# Side chains at the interface of a minibinder and a MerR-type domain

The binder covers a mostly helical surface of a bacterial HTH merR-type domain-containing protein, where tyrosines and an isoleucine lie among arginines, a histidine and other polar side chains. It is a 64-residue minibinder that meets this surface with two helices and their connecting loop.

Target sequence: MSQGLRIGEMSARTGVSAHTLRYYERVGLLQVVARDSGGRRRYSEADVTWVWFLLRLRQTDMPIAQMQHYAQLRRQGEGTMRQRLELLRAHGQELAARIEQLQEHQRALAAKIAFYEAEIRRPAEQEG

Starting binder sequence: MTIVEQAIEDAQQDFEDFVAYYAEGGGLQSPRRRRDFLEMLPKLLRDLARRLARAVERQAEADR

Modelled complex:
Amino acid sequence: MSQGLRIGEMSARTGVSAHTLRYYERVGLLQVVARDSGGRRRYSEADVTWVWFLLRLRQTDMPIAQMQHYAQLRRQGEGTMRQRLELLRAHGQELAARIEQLQEHQRALAAKIAFYEAEIRRPAEQEG
Amino acid sequence: MTIVEQAIEDAQQDFEDFVAYYAEGGGLQSPRRRRDFLEMLPKLLRDLARRLARAVERQAEADR
């Protein structure tokens, strides 16, 4: 646990595929991942926490360029904390708007379902 | 393994990782993720082509 995880262990721990872990490194979302004497990747506990956060951004459809921008700001240290907050706040606002839109669609669907349920229960003399 | 053969294997891995990132979890069903994928694809292909061209040049140099 205090030792670095190999890529398979990291994948199991985070639920993020080895493909995605390598892609994160390729595009600079994971900075230079430590390597052991055999050249194998070794992930720290800090890497695990960071990948869990990246997974949240991915699952809410943040574009890769925006994720890269956040990671770049993070690497620059505490001086960019305000900028990082604004980036996440903007993403959160977009996500909230999409959730509200989906809820409107859900309500319209529920109304349609209720209509058909009522039609199916109509008395037989109406059905003919 | 030749310089060119190694470069081809690396390019294949990079391409597979790229596609898997966007396809996993049904991600390509999302219009936003599809747009991101289509934006990134030509950039990746251009990069891979440049790296393979350089590998061919390095192989020719090594064969001299």

Every structure here, and every gain, loss or tie in binding, is computed rather than measured. Each variant is built from and compared with the current lead, initially the starting binder. Residues belong to the binder unless marked as the target's.

## 1. D14E, Y21E, R51D

Q: D14 in helix 1 forms a salt bridge with target R26, which R51 in helix 2 also approaches. Y21 nestles among target T20, Y23, Y24, R58 and I64. Could you say whether D14E, Y21E and R51D together favour predicted binding?

A: No, they are predicted to be very unfavourable, and no reliable pose emerges. Putting a charge in the aromatic ring's place is a plausible cause, though the mutations are not separated.

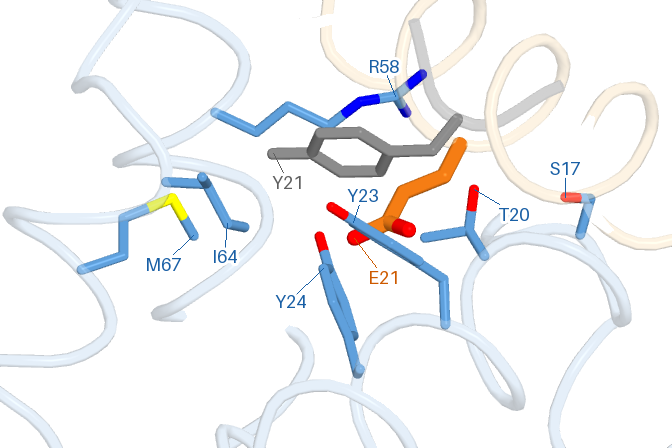
Y21E overlaid on the lead's pose, with the old side chain gray, the new one orange and target residues including Y23, Y24, R58 and I64 blue. Only one of the repeated predictions is pictured each time, with dashes for its possible hydrogen bonds; the text goes by what most predictions agree on, which may be fewer bonds.

## 2. A23F, E24Q, M40Q

Q: A23 in helix 1 has no lasting contact, and M40 in helix 2 touches target I64. Loop residue E24 hydrogen-bonds to target S17 and T20 and pairs with target R58. Which way does predicted affinity move with A23F, E24Q and M40Q?

A: Sharply downward in the model, leaving the new contacts uncertain. Glutamine lacks the charge for E24's salt bridge, which may contribute.

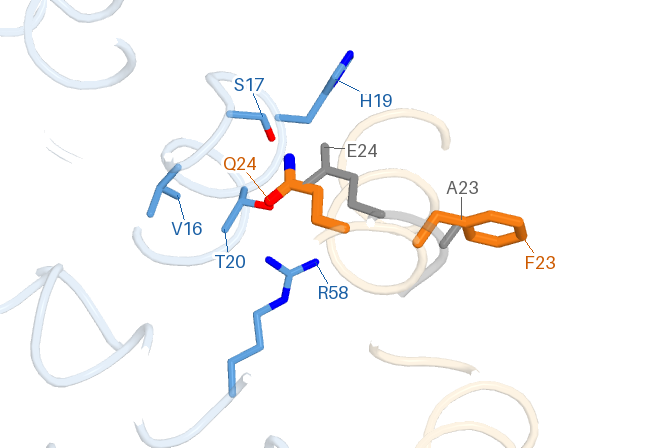
E24Q and A23F overlaid on the lead's pose, with target S17, H19, T20 and R58.

## 3. E24D, D36M

Q: E24 links the loop to target S17, T20 and R58. D36 in helix 2 rests against target P63 and I64, hydrogen-bonding to the latter's backbone. Is the E24D, D36M variant predicted to bind worse than the current lead?

A: Yes, its predicted binding is far worse, with no dependable placement. Aspartate may be too short at position 24, and methionine is ill suited to replacing D36's hydrogen bond.

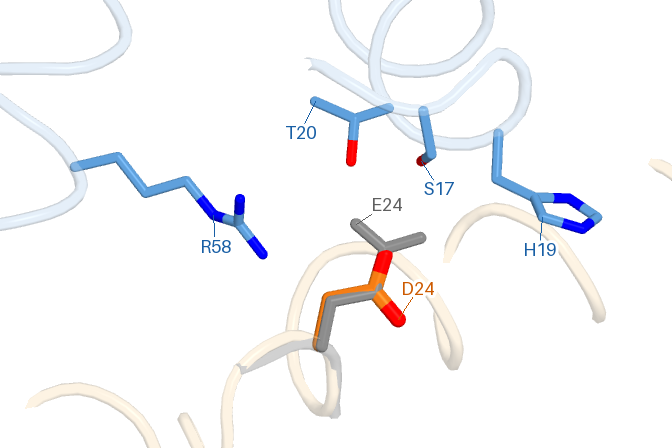
E24D overlaid on the lead's pose, with target S17, T20 and R58.

## 4. D17L, E24L

Q: D17 in helix 1 hydrogen-bonds to target H19 and forms a salt bridge with target R22, while E24 pairs with target R58. For D17L with E24L, indicate the direction of any predicted change.

A: Downward: computed binding deteriorates greatly, and the pose is unresolved. Leucine side chains offer neither charge nor hydrogen bonds, probably leaving these polar partners unsatisfied.

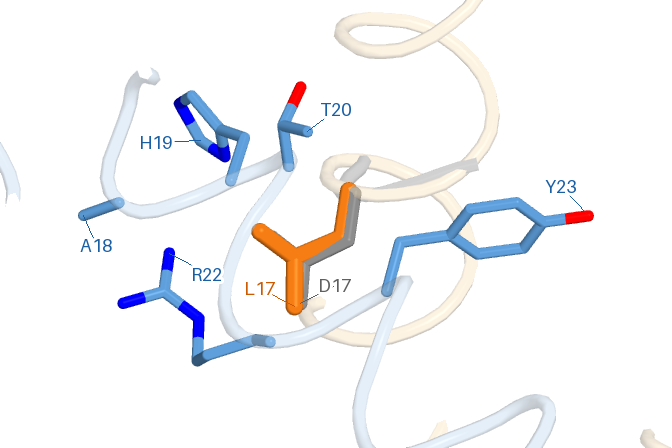
D17L overlaid on the lead's pose, with target H19, R22 and Y23.

## 5. E16Y, D17W, Y21W

Q: Along helix 1, E16 grazes target H19, D17 holds target H19 and R22, and Y21 sits against target Y23, Y24 and their neighbours. Is the E16Y, D17W, Y21W variant worth pursuing?

A: No, it is predicted to bind much worse, and its contacts cannot be trusted. The tryptophans may be too bulky, and D17's charge is gone.

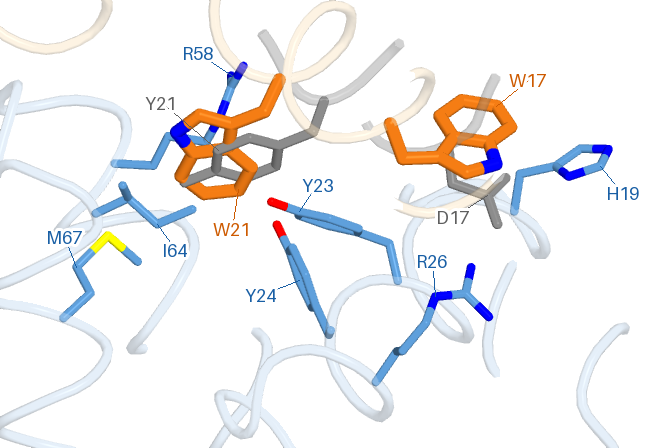
Y21W and D17W with target H19, Y23, Y24, R58 and I64.

## 6. E24N, R51N

Q: E24 engages target S17, T20 and R58, whereas R51 faces a like charge in target R26. Could you say whether E24N with R51N is a favourable change?

A: No, it is strongly unfavourable for predicted binding, and no convincing pose results. Removing a repulsion should do little harm, so suspicion falls on the shorter, uncharged side chain at position 24.

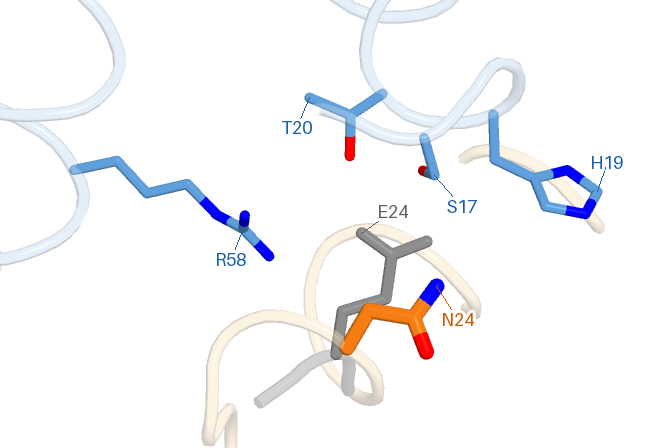
E24N overlaid on the lead's pose, with target S17, T20 and R58.

## 7. E16I

Q: E16 in helix 1 only brushes target H19. Which direction does predicted affinity move with E16I?

A: Nowhere; the estimate stays about the same, and the current lead is kept. Isoleucine also just skims target H19, suggesting that the charge here matters little.

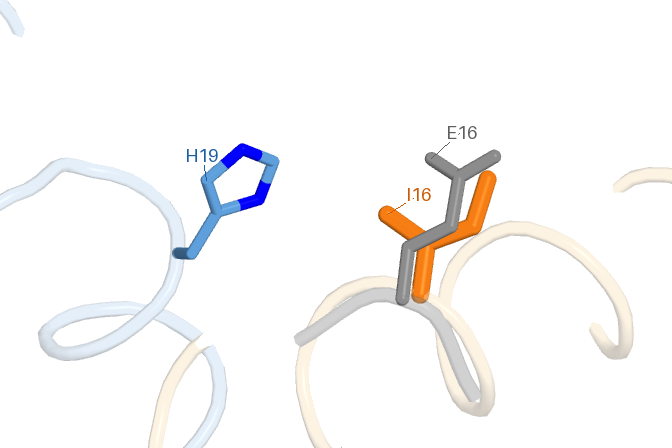
E16I with target H19.

## 8. D17E, A20D, E24Q

Q: D17 and A20 in helix 1 both touch target H19, with D17 also bridging to target R22 and E24 to target R58. Is the D17E, A20D, E24Q variant expected to bind worse than the current lead?

A: Yes, far worse by prediction, with no settled pose. Possible causes include altered reach at position 17, a new charge at 20 and a lost charge at 24.

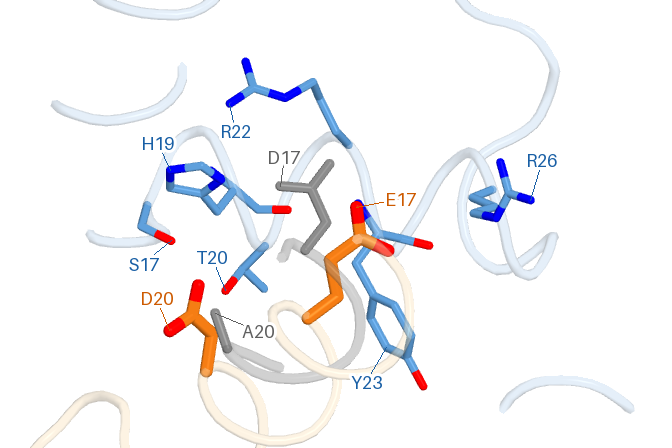
D17E and A20D with target S17, H19, T20 and R22.

## 9. Y21N, Y22F

Q: Y21 and Y22 in helix 1 both lean on target Y23, and Y21 also reaches target T20, Y24, R58 and I64. For Y21N with Y22F, indicate the direction of any predicted change.

A: Downward: modelled binding falls steeply, and the binder cannot be placed reliably. Y22F keeps its ring, so losing Y21's broad packing seems the likelier cause.

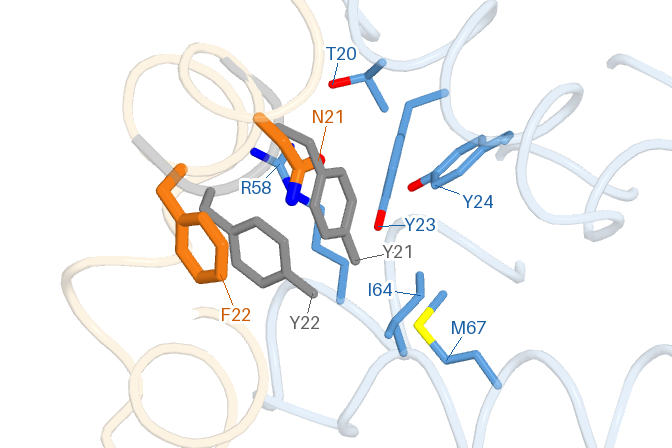
Y21N and Y22F overlaid on the lead's pose, with target Y23, Y24, R58 and I64.

## 10. Q13R, D17Q

Q: In helix 1, Q13 lies against target R22, the salt-bridge partner of D17. Is the Q13R, D17Q variant worth pursuing for binding?

A: No, expected binding is much weaker, and the arrangement is uncertain. Removing an acid while adding a positive charge could turn attraction to target R22 into repulsion.

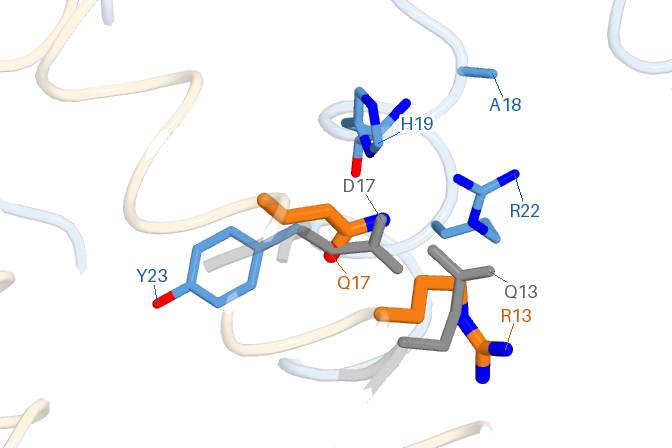
D17Q and Q13R overlaid on the lead's pose, with target H19 and R22.

## 11. E16D

Q: E16 makes only glancing contact with target H19. Could you say whether E16D is favourable for predicted binding?

A: No, it is predicted to be highly unfavourable, with no trustworthy pose. The contacts do not explain this. Aspartate suits helices less well than glutamate or isoleucine, so helix 1 may suffer.

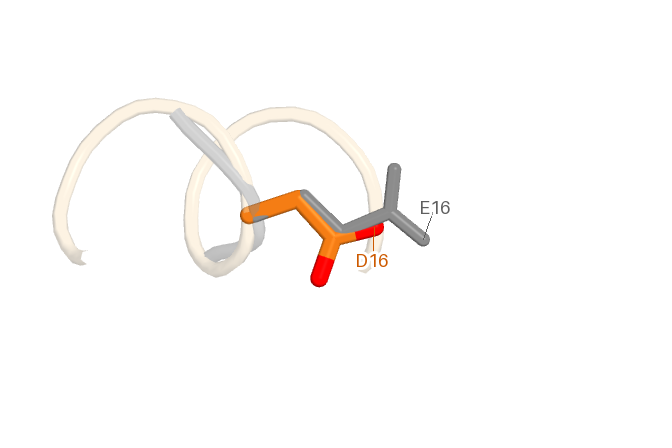
E16D overlaid on the lead's pose, with no target residue near enough to draw.

## 12. R32Y

Q: R32 in helix 2 forms a salt bridge with target E94 and lies against target D61 and the positively charged target R98. Which way does predicted affinity move with R32Y?

A: Upward in the model, and this variant becomes the current lead. Y32 still contacts target D61 and R98 but gives up the salt bridge. Relief of repulsion, with a neutral ring beside the arginine, plausibly outweighs that loss.

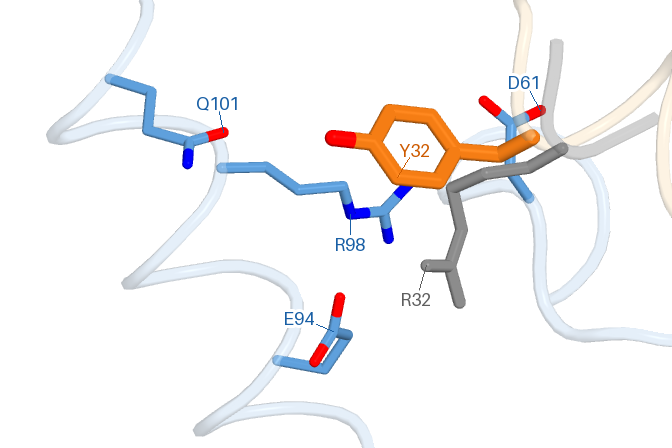
R32Y with target D61, E94, R98 and Q101.

## 13. D17Q

Q: D17 in helix 1 still hydrogen-bonds to target H19 and pairs with target R22. Is the D17Q variant predicted to bind worse than the current lead?

A: Yes, computed binding is far worse, and no credible pose remains. This mutation alone is enough for a large loss, suggesting that aspartate's charge, compact shape or both matter here.

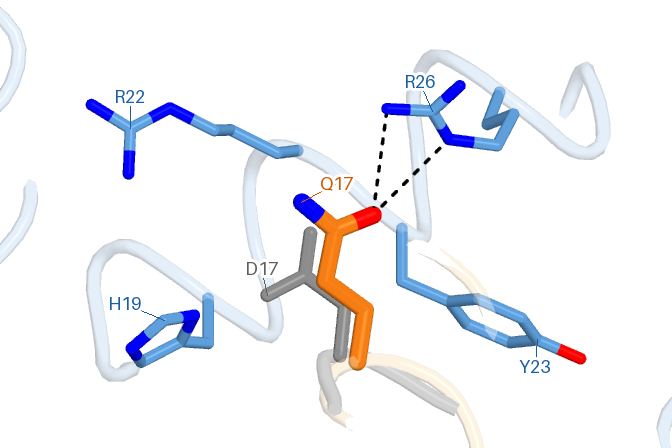
D17Q with target H19, R22, Y23 and R26.

## 14. S30N, R51E

Q: S30 in the loop hydrogen-bonds to target D61, and R51 in helix 2 sits near target R26. For S30N with R51E, indicate the direction of any predicted change.

A: Upward: predicted binding improves, and both mutations join R32Y in the current lead. N30 keeps the hydrogen bond, while E51 forms a salt bridge with target R26. Elsewhere, Y22 settles against target Y23 and L44 against target R26. Turning repulsion into attraction is a likely benefit, although neither mutation is tested alone.

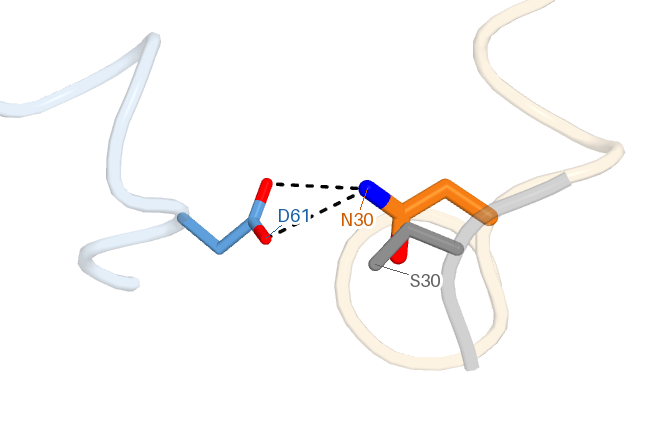
S30N with target D61.

## 15. D17T, F18L, E24D

Q: F18 in helix 1 rests on target Y23, while D17 and E24 pair with target R22 and R58, respectively. Is the D17T, F18L, E24D variant worth pursuing?

A: No, it is expected to bind far worse, and its contacts are unresolved. Threonine lacks a charge and aspartate has less reach than glutamate, so both salt bridges may fail.

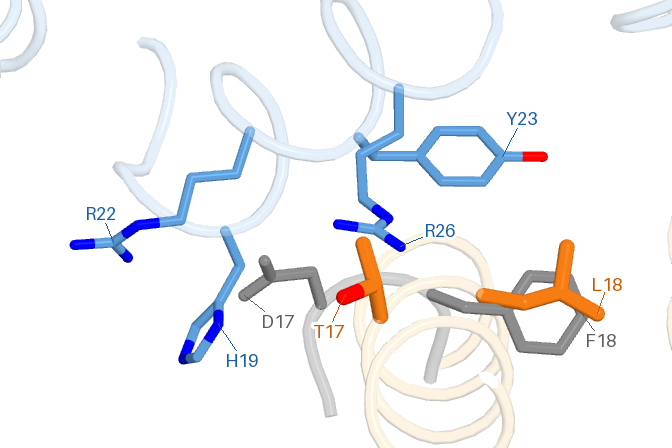
D17T and F18L with target H19, R22, Y23 and R26.

## 16. D17H, F18M, E51T

Q: D17 engages target H19 and R22, F18 touches target Y23, and E51 pairs with target R26. Could you say whether D17H, F18M and E51T are favourable together?

A: No, predicted binding drops heavily, without a dependable pose. Removing acids that face target arginines from both helices is a reasonable explanation.

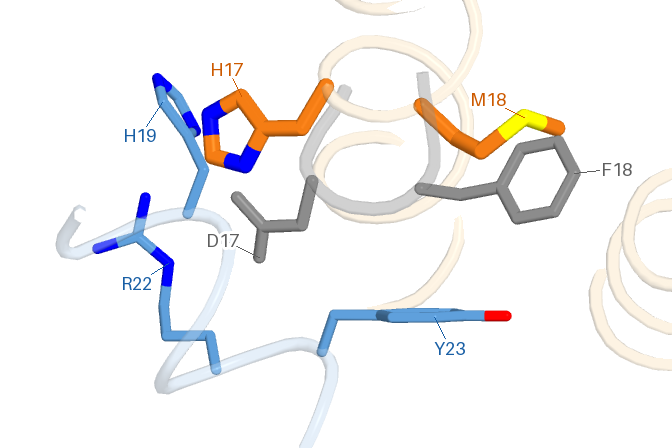
D17H and F18M overlaid on the lead's pose, with target H19, R22 and Y23.

## 17. F18M, A20M, M40Q

Q: In helix 1, F18 touches target Y23 and A20 touches target H19; in helix 2, M40 meets target I64. Which direction does predicted affinity move with F18M, A20M and M40Q?

A: Upward by prediction, making this the current lead. Each new side chain keeps its predecessor's partner, while E16 gains packing against target H19 and D47 a salt bridge with target R26. Flexible side chains may fit this surface more closely, but no single mutation can be credited. The losses in variants 2 and 16 probably owe more to the mutations accompanying M40Q and F18M.

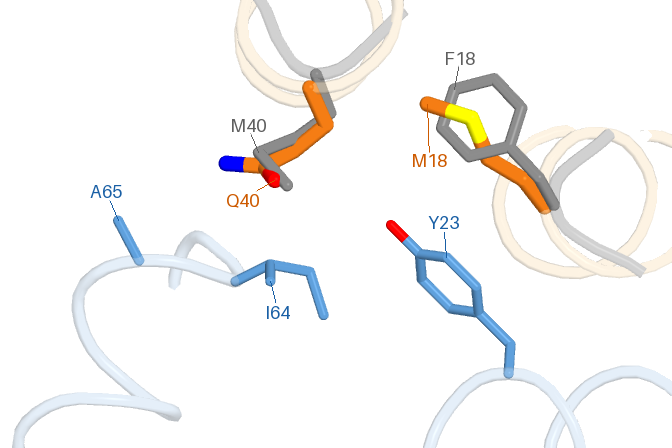
M40Q and F18M with target Y23, I64 and A65.

## 18. M18W, Q40F

Q: M18 in helix 1 lies against target Y23, and Q40 in helix 2 against target I64. Is the M18W, Q40F variant predicted to bind worse than the current lead?

A: Yes, modelled binding is far worse, so neither mutation is kept. W18 still touches target Y23, F40 reaches target V27, I64 and Q68, and D36 gains packing against target I64. However, E16 loses its packing with target H19, and D47 its salt bridge with target R26. The large rings may shift the helices, trading useful contacts for less valuable ones.

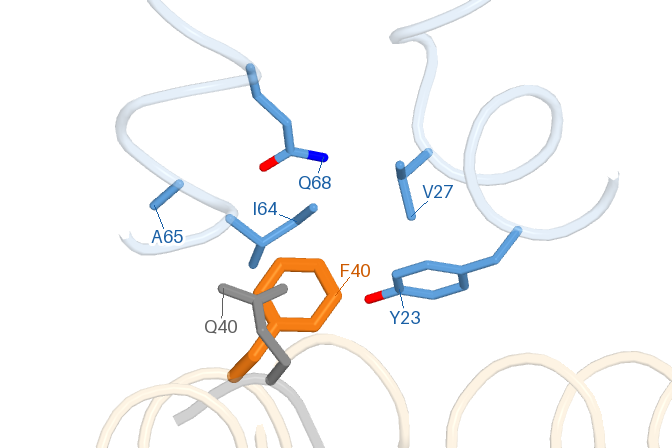
Q40F with target Y23, V27, I64 and Q68.

## The final design and what the target wants

Variant 17 is the best overall and is predicted to bind far better than the start, with a confidently modelled interface. It carries F18M, A20M, S30N, R32Y, M40Q and R51E.

Final binder sequence: MTIVEQAIEDAQQDFEDMVMYYAEGGGLQNPYRRRDFLEQLPKLLRDLARELARAVERQAEADR

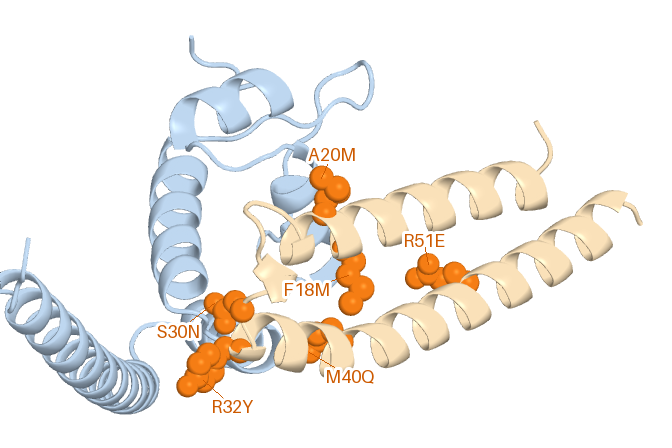
The final complex, with the target pale blue, the binder pale orange and side chains that differ from the start as orange spheres.

The predictions favour acids facing the target's arginines: aspartate at binder position 17 for target H19 and R22, glutamate at 24 for target S17, T20 and R58, and glutamate at 51, alongside D14 and D47, for target R26. They also favour tyrosine at 21, amid target Y23, Y24 and I64. Every variant altering D17, Y21 or E24 fares far worse in the models, though only D17 is changed alone.

Around these positions, the predictions favour neutral tyrosine over arginine at 32, beside target R98. The preferred design also has polar side chains at 30 and 36, hydrogen-bonding to target D61 and the backbone of target I64, and flexible ones at 18, 20 and 40. The models argue against positive charges beside target R26 or R98, aspartate at 16, and tryptophan at 18 combined with phenylalanine at 40.